The target is a PqqD family protein from Sphingobacterium.

Target sequence: MRLRKDLEVRQVGEDYVIIEPDQGMMDFSKVYTLNETAAWLWNSLKNTDFTVDDVVKLLMEEYELSDNDHKTVEADAENLIAIFKKNNLLAED

Starting binder sequence: SVFNDDAGEGGQPVPRPSIRRRIRIARGFVEELRRNKDESVAARLDKVMNLKYVLGAARHKLKREPYEDAEELAEMIESLTAQAKEIEEEVLNQ

Modelled complex:
Amino acid sequence: MRLRKDLEVRQVGEDYVIIEPDQGMMDFSKVYTLNETAAWLWNSLKNTDFTVDDVVKLLMEEYELSDNDHKTVEADAENLIAIFKKNNLLAED
Amino acid sequence: SVFNDDAGEGGQPVPRPSIRRRIRIARGFVEELRRNKDESVAARLDKVMNLKYVLGAARHKLKREPYEDAEELAEMIESLTAQAKEIEEEVLNQ
Repeated sequence: MRLRKDLEVRQVGEDYVIIEPDQGMMDFSKVYTLNETAAWLWNSLKNTDFTVDDVVKLLMEEYELSDNDHKTVEADAENLIAIFKKNNLLAED
Repeated sequence: SVFNDDAGEGGQPVPRPSIRRRIRIARGFVEELRRNKDESVAARLDKVMNLKYVLGAARHKLKREPYEDAEELAEMIESLTAQAKEIEEEVLNQ
């Protein structure tokens, strides 16, 4: 799966934001906020083909987690991907 | 959960921003535009455009949802909209 190429995460103060302009009508623009970890993942996964396992590996390495955390991290990765799909943040096949 | 961050909204990775968070983000764009006047015209206009998008999203949310303080929220959005117009004019005359 891939992230949409037309979207970027911007840092504005302490906020991480994705702004999706509407088709010529600014009042219908969509604003998404990401927490620090989700913003970091976005930048790490941008311009890549990735799987849920790739997300798990990144999280395990970045947070220095043990094998005892793997099940929790896998659930978190699956939840993140589900949220990205729900909000149309993934590129279409 | 790796998304349990004390800076996040309940540890959600992609929280839906409240109207007040949208106003805060818009204010953040205004502050950056005023602080970083040495940026290129193109970079400053990109920030102005994103500022306008966030204000539009805040205005849309205000119209669709009931708020006890709707008049105060509208005044905040209008004030930032006027500032966005002033900054845009400054950038174009640069």

All structures and outcomes here are computed, so any change in binding is a prediction rather than a measurement.

The first design makes the replacement R24Q in the starting binder, which serves as the reference until something improves on it. R24, in the binder's first helix, forms a salt bridge with target D15. The change is expected to hurt binding. Glutamine only grazes D15, and although binder R16 and E32 find new contacts, these apparently cannot make up for the lost pairing of charges.

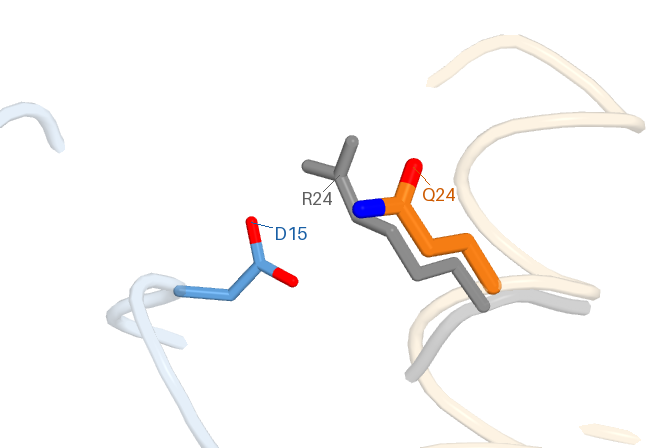
R24Q beside target D15, with the old side chain in gray, the new one in orange and the target in blue. These views use one predicted model apiece and draw its polar contacts as dashes; some don't hold up in repeat predictions, and the text doesn't count them.

D6S lies in the binder's long N-terminal loop, where the aspartate has no lasting contact with the target. Predicted binding is essentially unchanged, and the reference stays. Serine just brushes target N35 and E36, so neither side chain seems to contribute much.

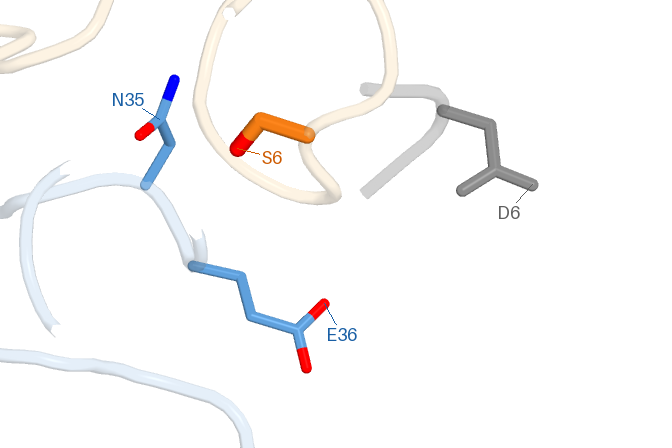
D6S near target N35 and E36, with the old binder laid onto the new pose.

D46V/N50L alters the binder's second helix. D46 makes a salt bridge with target R10, while N50 lies against target R10 and I19. Together the replacements are expected to hurt badly, and the binder can no longer be placed with confidence. Taking away the arginine's acidic partner is a plausible cause, but the effects of the two changes cannot be separated.

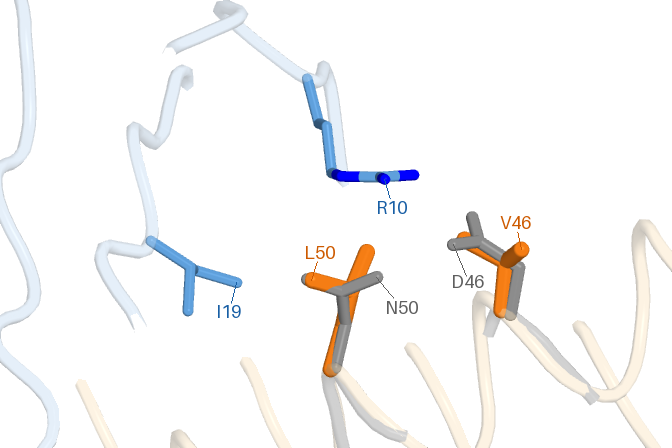
D46V/N50L near target R10 and I19, with the variant laid onto the earlier design's pose.

On the same helix, Y53V replaces a ring that rests against target I19, P21, M26 and S29. This should hurt, according to the prediction. Valine keeps I19 and picks up target K30 but loses the rest, and the salt bridge from binder K63 to target D27 also disappears. A short, branched side chain probably cannot span this broad, largely nonpolar patch.

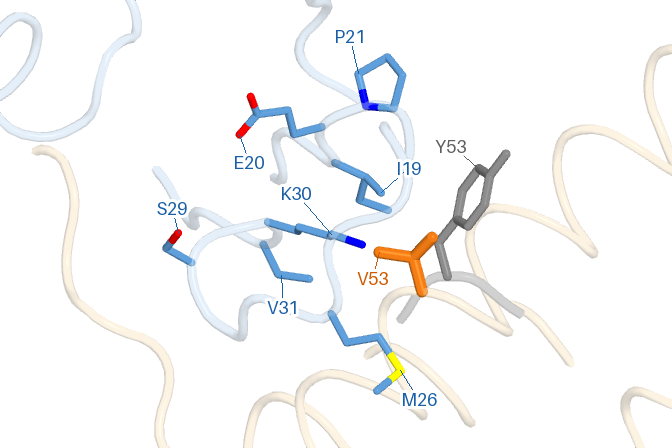
Y53V among target I19, P21, M26, S29 and K30.

E32T changes a glutamate in the binder's first helix that only skims target Q11, V12 and G13. The model expects it to hurt severely and finds no reliable pose. Such faint contacts do not explain so large an effect.

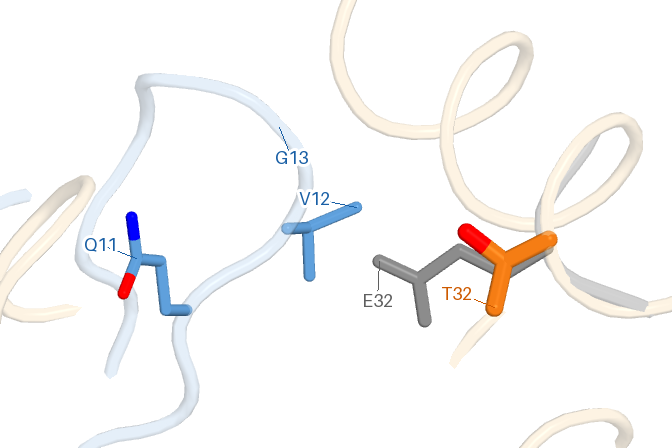
E32T near target Q11, V12 and G13, with the variant laid onto the earlier design's pose.

In K52L, the outgoing lysine lies against M26 in a target loop. The replacement is expected to hurt. Leucine has no persistent target contact, and binder M49 and Y53 also let go of M26, with Y53 leaving target P21 and meeting K30 and V31. Lysine's long aliphatic stem may provide a reach that leucine lacks, even though leucine is more hydrophobic.

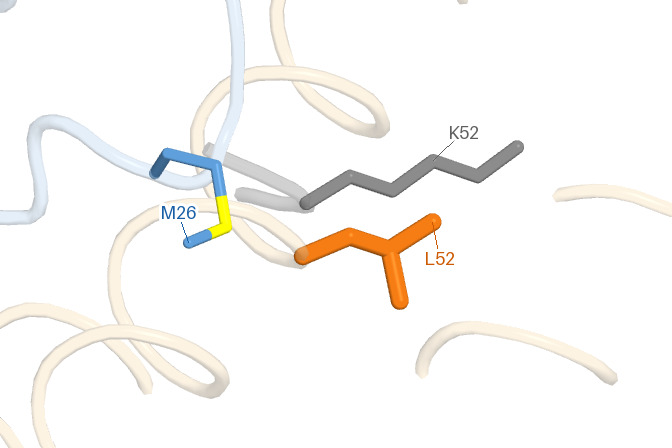
K52L beside target M26.

The next design is N50L/Y53F. Binder N50 sits against target R10 and I19, and Y53 covers target I19, P21, M26 and S29. The pair is expected to help, and this design becomes the reference. Both new side chains keep their predecessors' partners, and binder F29 now reaches target R10. Shedding an amide and a hydroxyl plausibly suits the nonpolar surface around I19, though neither replacement can be credited alone. Since L50 is accommodated here, suspicion for the D46V/N50L result falls more on D46V.

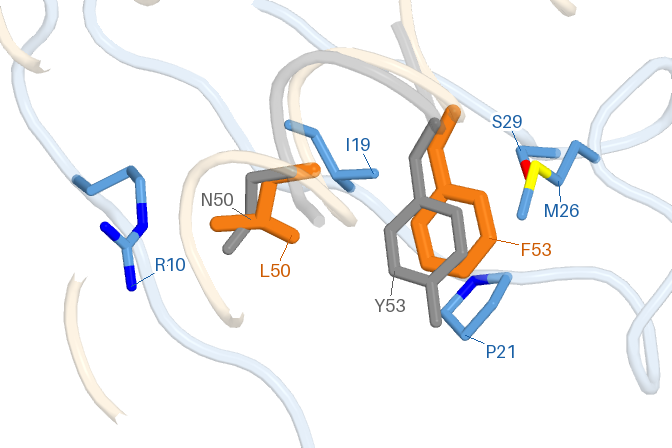
N50L/Y53F against target R10, I19, P21, M26 and S29.

R22L replaces an arginine in the binder's first helix that has no regular partner on the target. The prediction is that it helps, so L22 joins L50 and F53 in the reference. Leucine settles against target V31, and binder D5 gains a contact with target N35. An uncharged, aliphatic side chain probably suits the neighborhood of this valine better than arginine does, whether or not the direct contact matters.

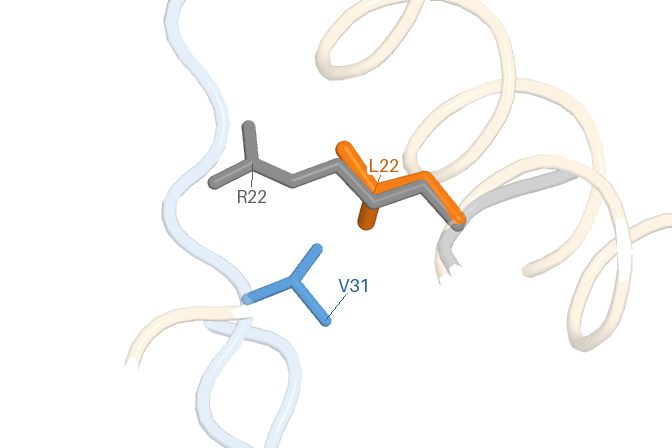
R22L beside target V31.

One helical turn along, I25M changes a residue that nestles against D15 and V17 on a target strand. It is expected to hurt greatly, and the modelled complex has no dependable arrangement. Methionine is also hydrophobic, which suggests that the site needs isoleucine's compact, branched shape rather than a longer, flexible chain.

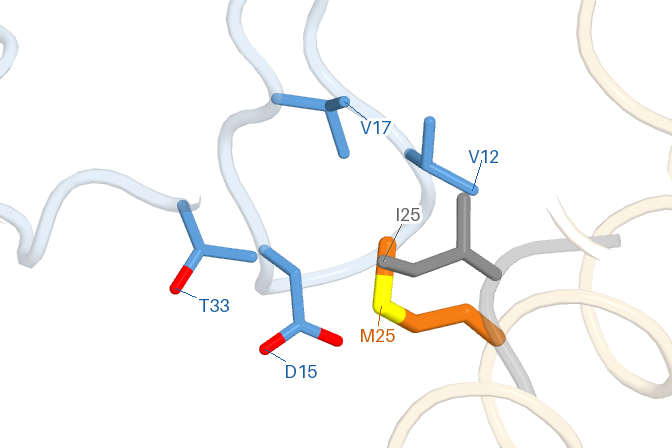
I25M near target V12, D15, V17 and T33.

P13K/E32D combines a loop replacement with one in the first helix. Binder P13 rests on target L80 and I83 and shares a backbone hydrogen bond with target N35, while E32 lightly touches target Q11, V12 and G13. These changes are expected to hurt a great deal. K13 loses the hydrogen bond and only brushes target I83 and N87, D32 has no stable contact, and binder V14 leaves target F84. Lysine looks ill suited to proline's hydrophobic seat, but given the E32T result, either replacement could be responsible.

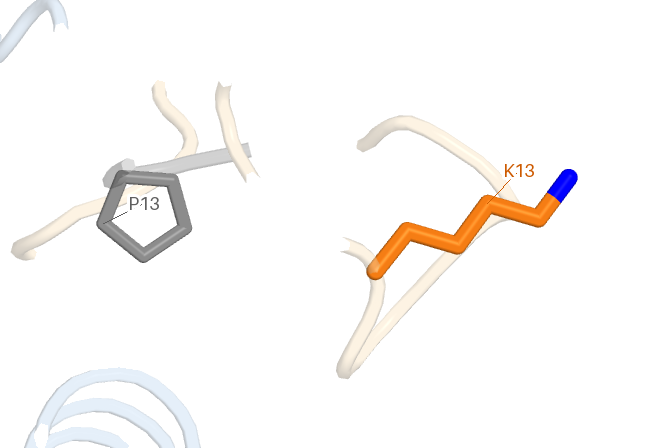
P13K, with the old binder laid onto the new pose and no target residue near enough to be drawn.

In R16W/G28L, the binder's loop arginine lies against target Y32, and the glycine in its first helix is just within reach of target V12. The pair is predicted to hurt heavily. W16 contacts target N87 instead, and L28 presses on V12. Meanwhile binder P15 loses its backbone-to-backbone hydrogen bond with target T33, and binder P17 leaves target V31. The added bulk at either site may displace the loop from the target's strand.

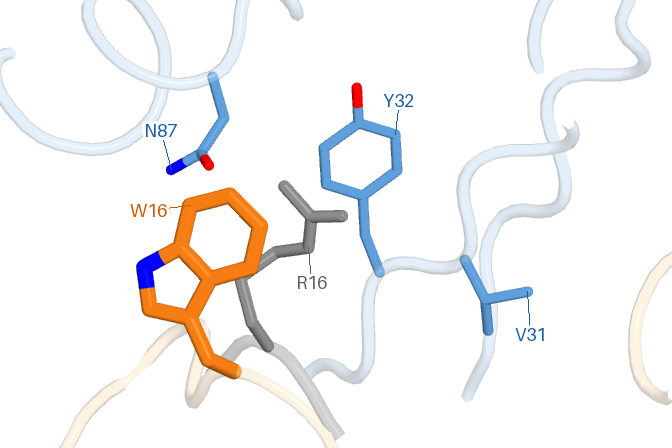
R16W near target V31, Y32 and N87.

L22I swaps the leucine touching target V31 for its isomer. It is expected to make little difference, and the reference keeps L22. Isoleucine has no sustained target contact, and binder P15 shifts from target T33 toward L34. The earlier gain at position 22 may therefore owe more to exchanging arginine for an aliphatic residue than to touching V31.

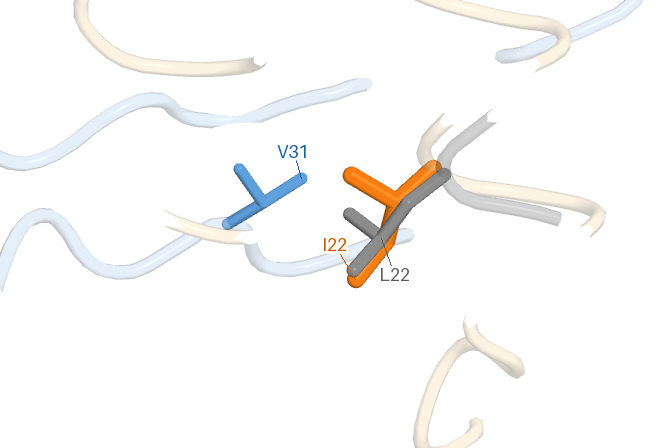
L22I near target V31.

A57V enlarges a residue in the binder's second helix that sits at the fringe of target M26, D27, S29 and V31. The expectation is that this hurts. Valine does meet V31, but binder R59 and K63 both lose their salt bridges to D27. The extra bulk may hold this end of the helix away from the target loop.

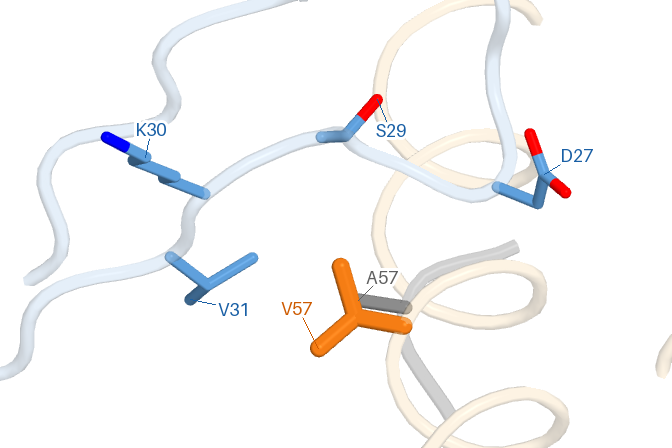
A57V among target D27, S29, K30 and V31.

R24M returns to the binder arginine that pairs with target D15. It is expected to hurt, and by a wide margin. Methionine makes no lasting contact, and the bridge between binder K63 and target D27 is lost too. With glutamine also unfavorable, the likely requirement is positive charge, which neither polarity nor length replaces.

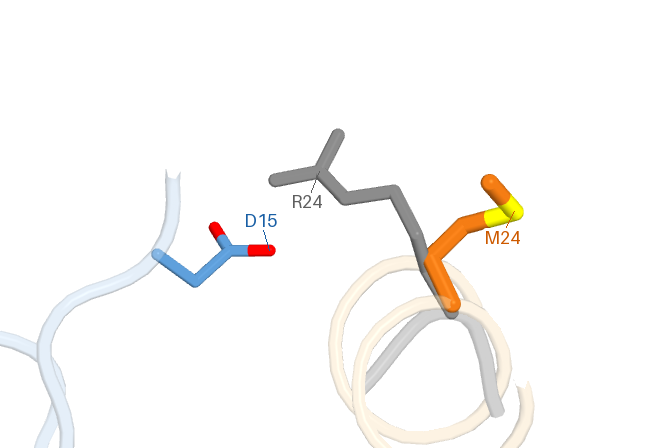
R24M near target D15.

P17A/I25R changes a loop proline that lies on target V31 and T33, along with the isoleucine against target D15 and V17. The model expects the combination to hurt severely and cannot settle on a pose. Arginine might in principle pair with D15, but like methionine it is long and flexible where a compact side chain seems to fit. Alanine also gives up proline's rigidity, so the blame cannot be assigned to either alone.

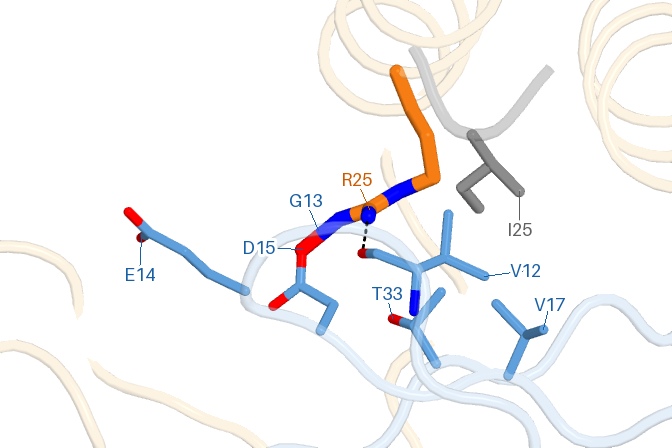
I25R near target V12, D15, V17 and T33.

F53W puts a larger ring in place of the binder phenylalanine covering target I19, P21, M26 and S29. This is expected to hurt. Tryptophan keeps I19, P21 and S29, but both it and binder K52 lose M26, and the salt bridges from binder R59 and K63 to target D27 disappear. Taken with the valine result, this suggests a site sized for a six-membered ring.

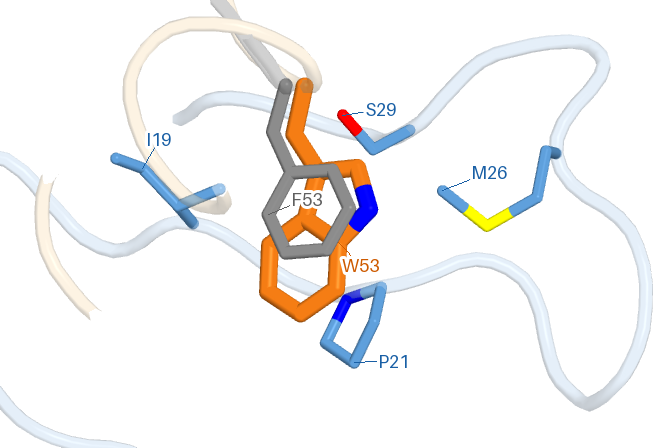
F53W against target I19, P21, M26 and S29.

P15V concerns a proline in the binder's loop that both touches target T33 and hydrogen-bonds to it through the backbone. The replacement is expected to help and is carried into the reference. Valine keeps the backbone-to-backbone bond while giving up the other T33 contacts, and binder R16 and P17 gain contacts with target K30 and Y32, respectively. Valine favors an extended backbone, which may let the loop lie more comfortably along the target's strand.

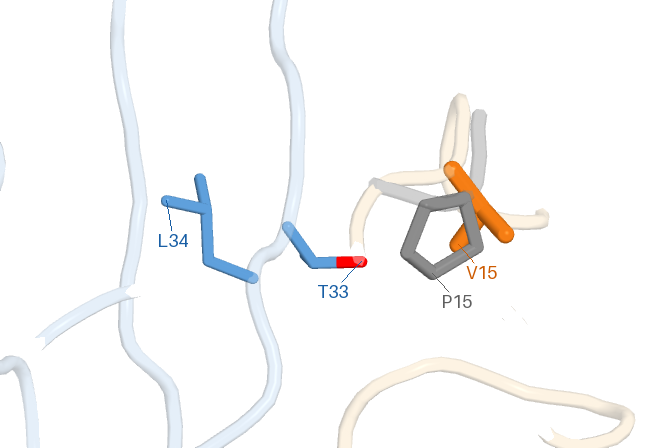
P15V beside target T33 and L34.

E32R reverses the charge of the binder glutamate at the edge of target Q11, V12 and G13. It is predicted to hurt considerably. The arginine contacts G13 and even forms a salt bridge with target E14, while binder R16 loses target K30 and binder L22 loses target V31. The local contacts do not account for the result. Every design that replaces E32 fares badly, so the glutamate may support the binder's own structure.

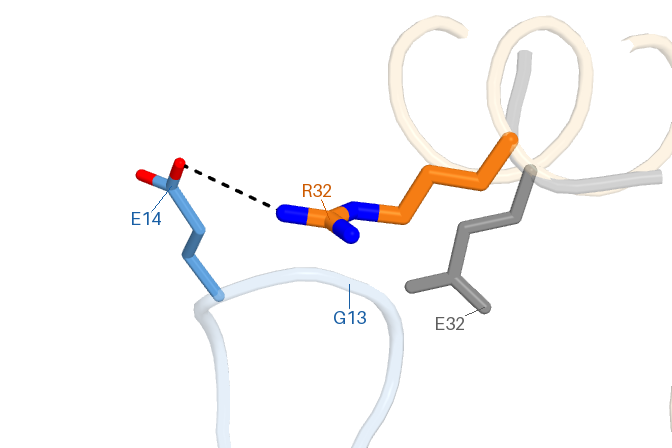
E32R near target G13 and E14, with the old binder laid onto the new pose.

The best design overall carries P15V/R22L/N50L/Y53F. It is predicted to bind far better than the starting binder, and its interface is modelled with confidence.

Its sequence is: SVFNDDAGEGGQPVVRPSIRRLIRIARGFVEELRRNKDESVAARLDKVMLLKFVLGAARHKLKREPYEDAEELAEMIESLTAQAKEIEEEVLNQ

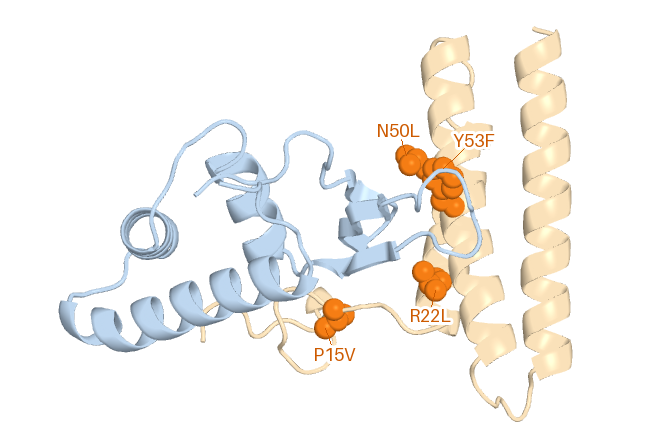
The whole final complex, with the target in pale blue, the binder in pale orange and side chains that differ from the start as orange spheres.

For this target, the predictions favor well-fitted hydrophobic side chains across the strands, bordered by complementary charges. Binder I25 should stay compact against target V17, and binder F29, L50 and V54 gather around target I19. Position 53 does best with a six-membered aromatic ring, phenylalanine alongside L50 being the preferred combination. Position 22 accepts leucine or isoleucine, while the long K52 and small A57 suit the target's M26 loop. Among the charges, R24 opposite target D15 has the clearest support. Binder R21 also pairs with D15, D46 with target R10, and R59 and K63 with target D27. E32 is worth keeping despite its sparse contacts.

In the binder's loop, the predictions favor valine at 15, with its backbone bonded to target T33, and retaining P13, R16 and P17, though these were changed only in pairs with other residues. V2, F3 and V14, never varied, supply nonpolar contacts to the target's helices. The changes to avoid are neutralizing R24, lengthening residue 25, replacing E32, shrinking or enlarging the ring at 53, and adding bulk at 57. A new contact is a poor trade when the modelled interface loses established ones around it.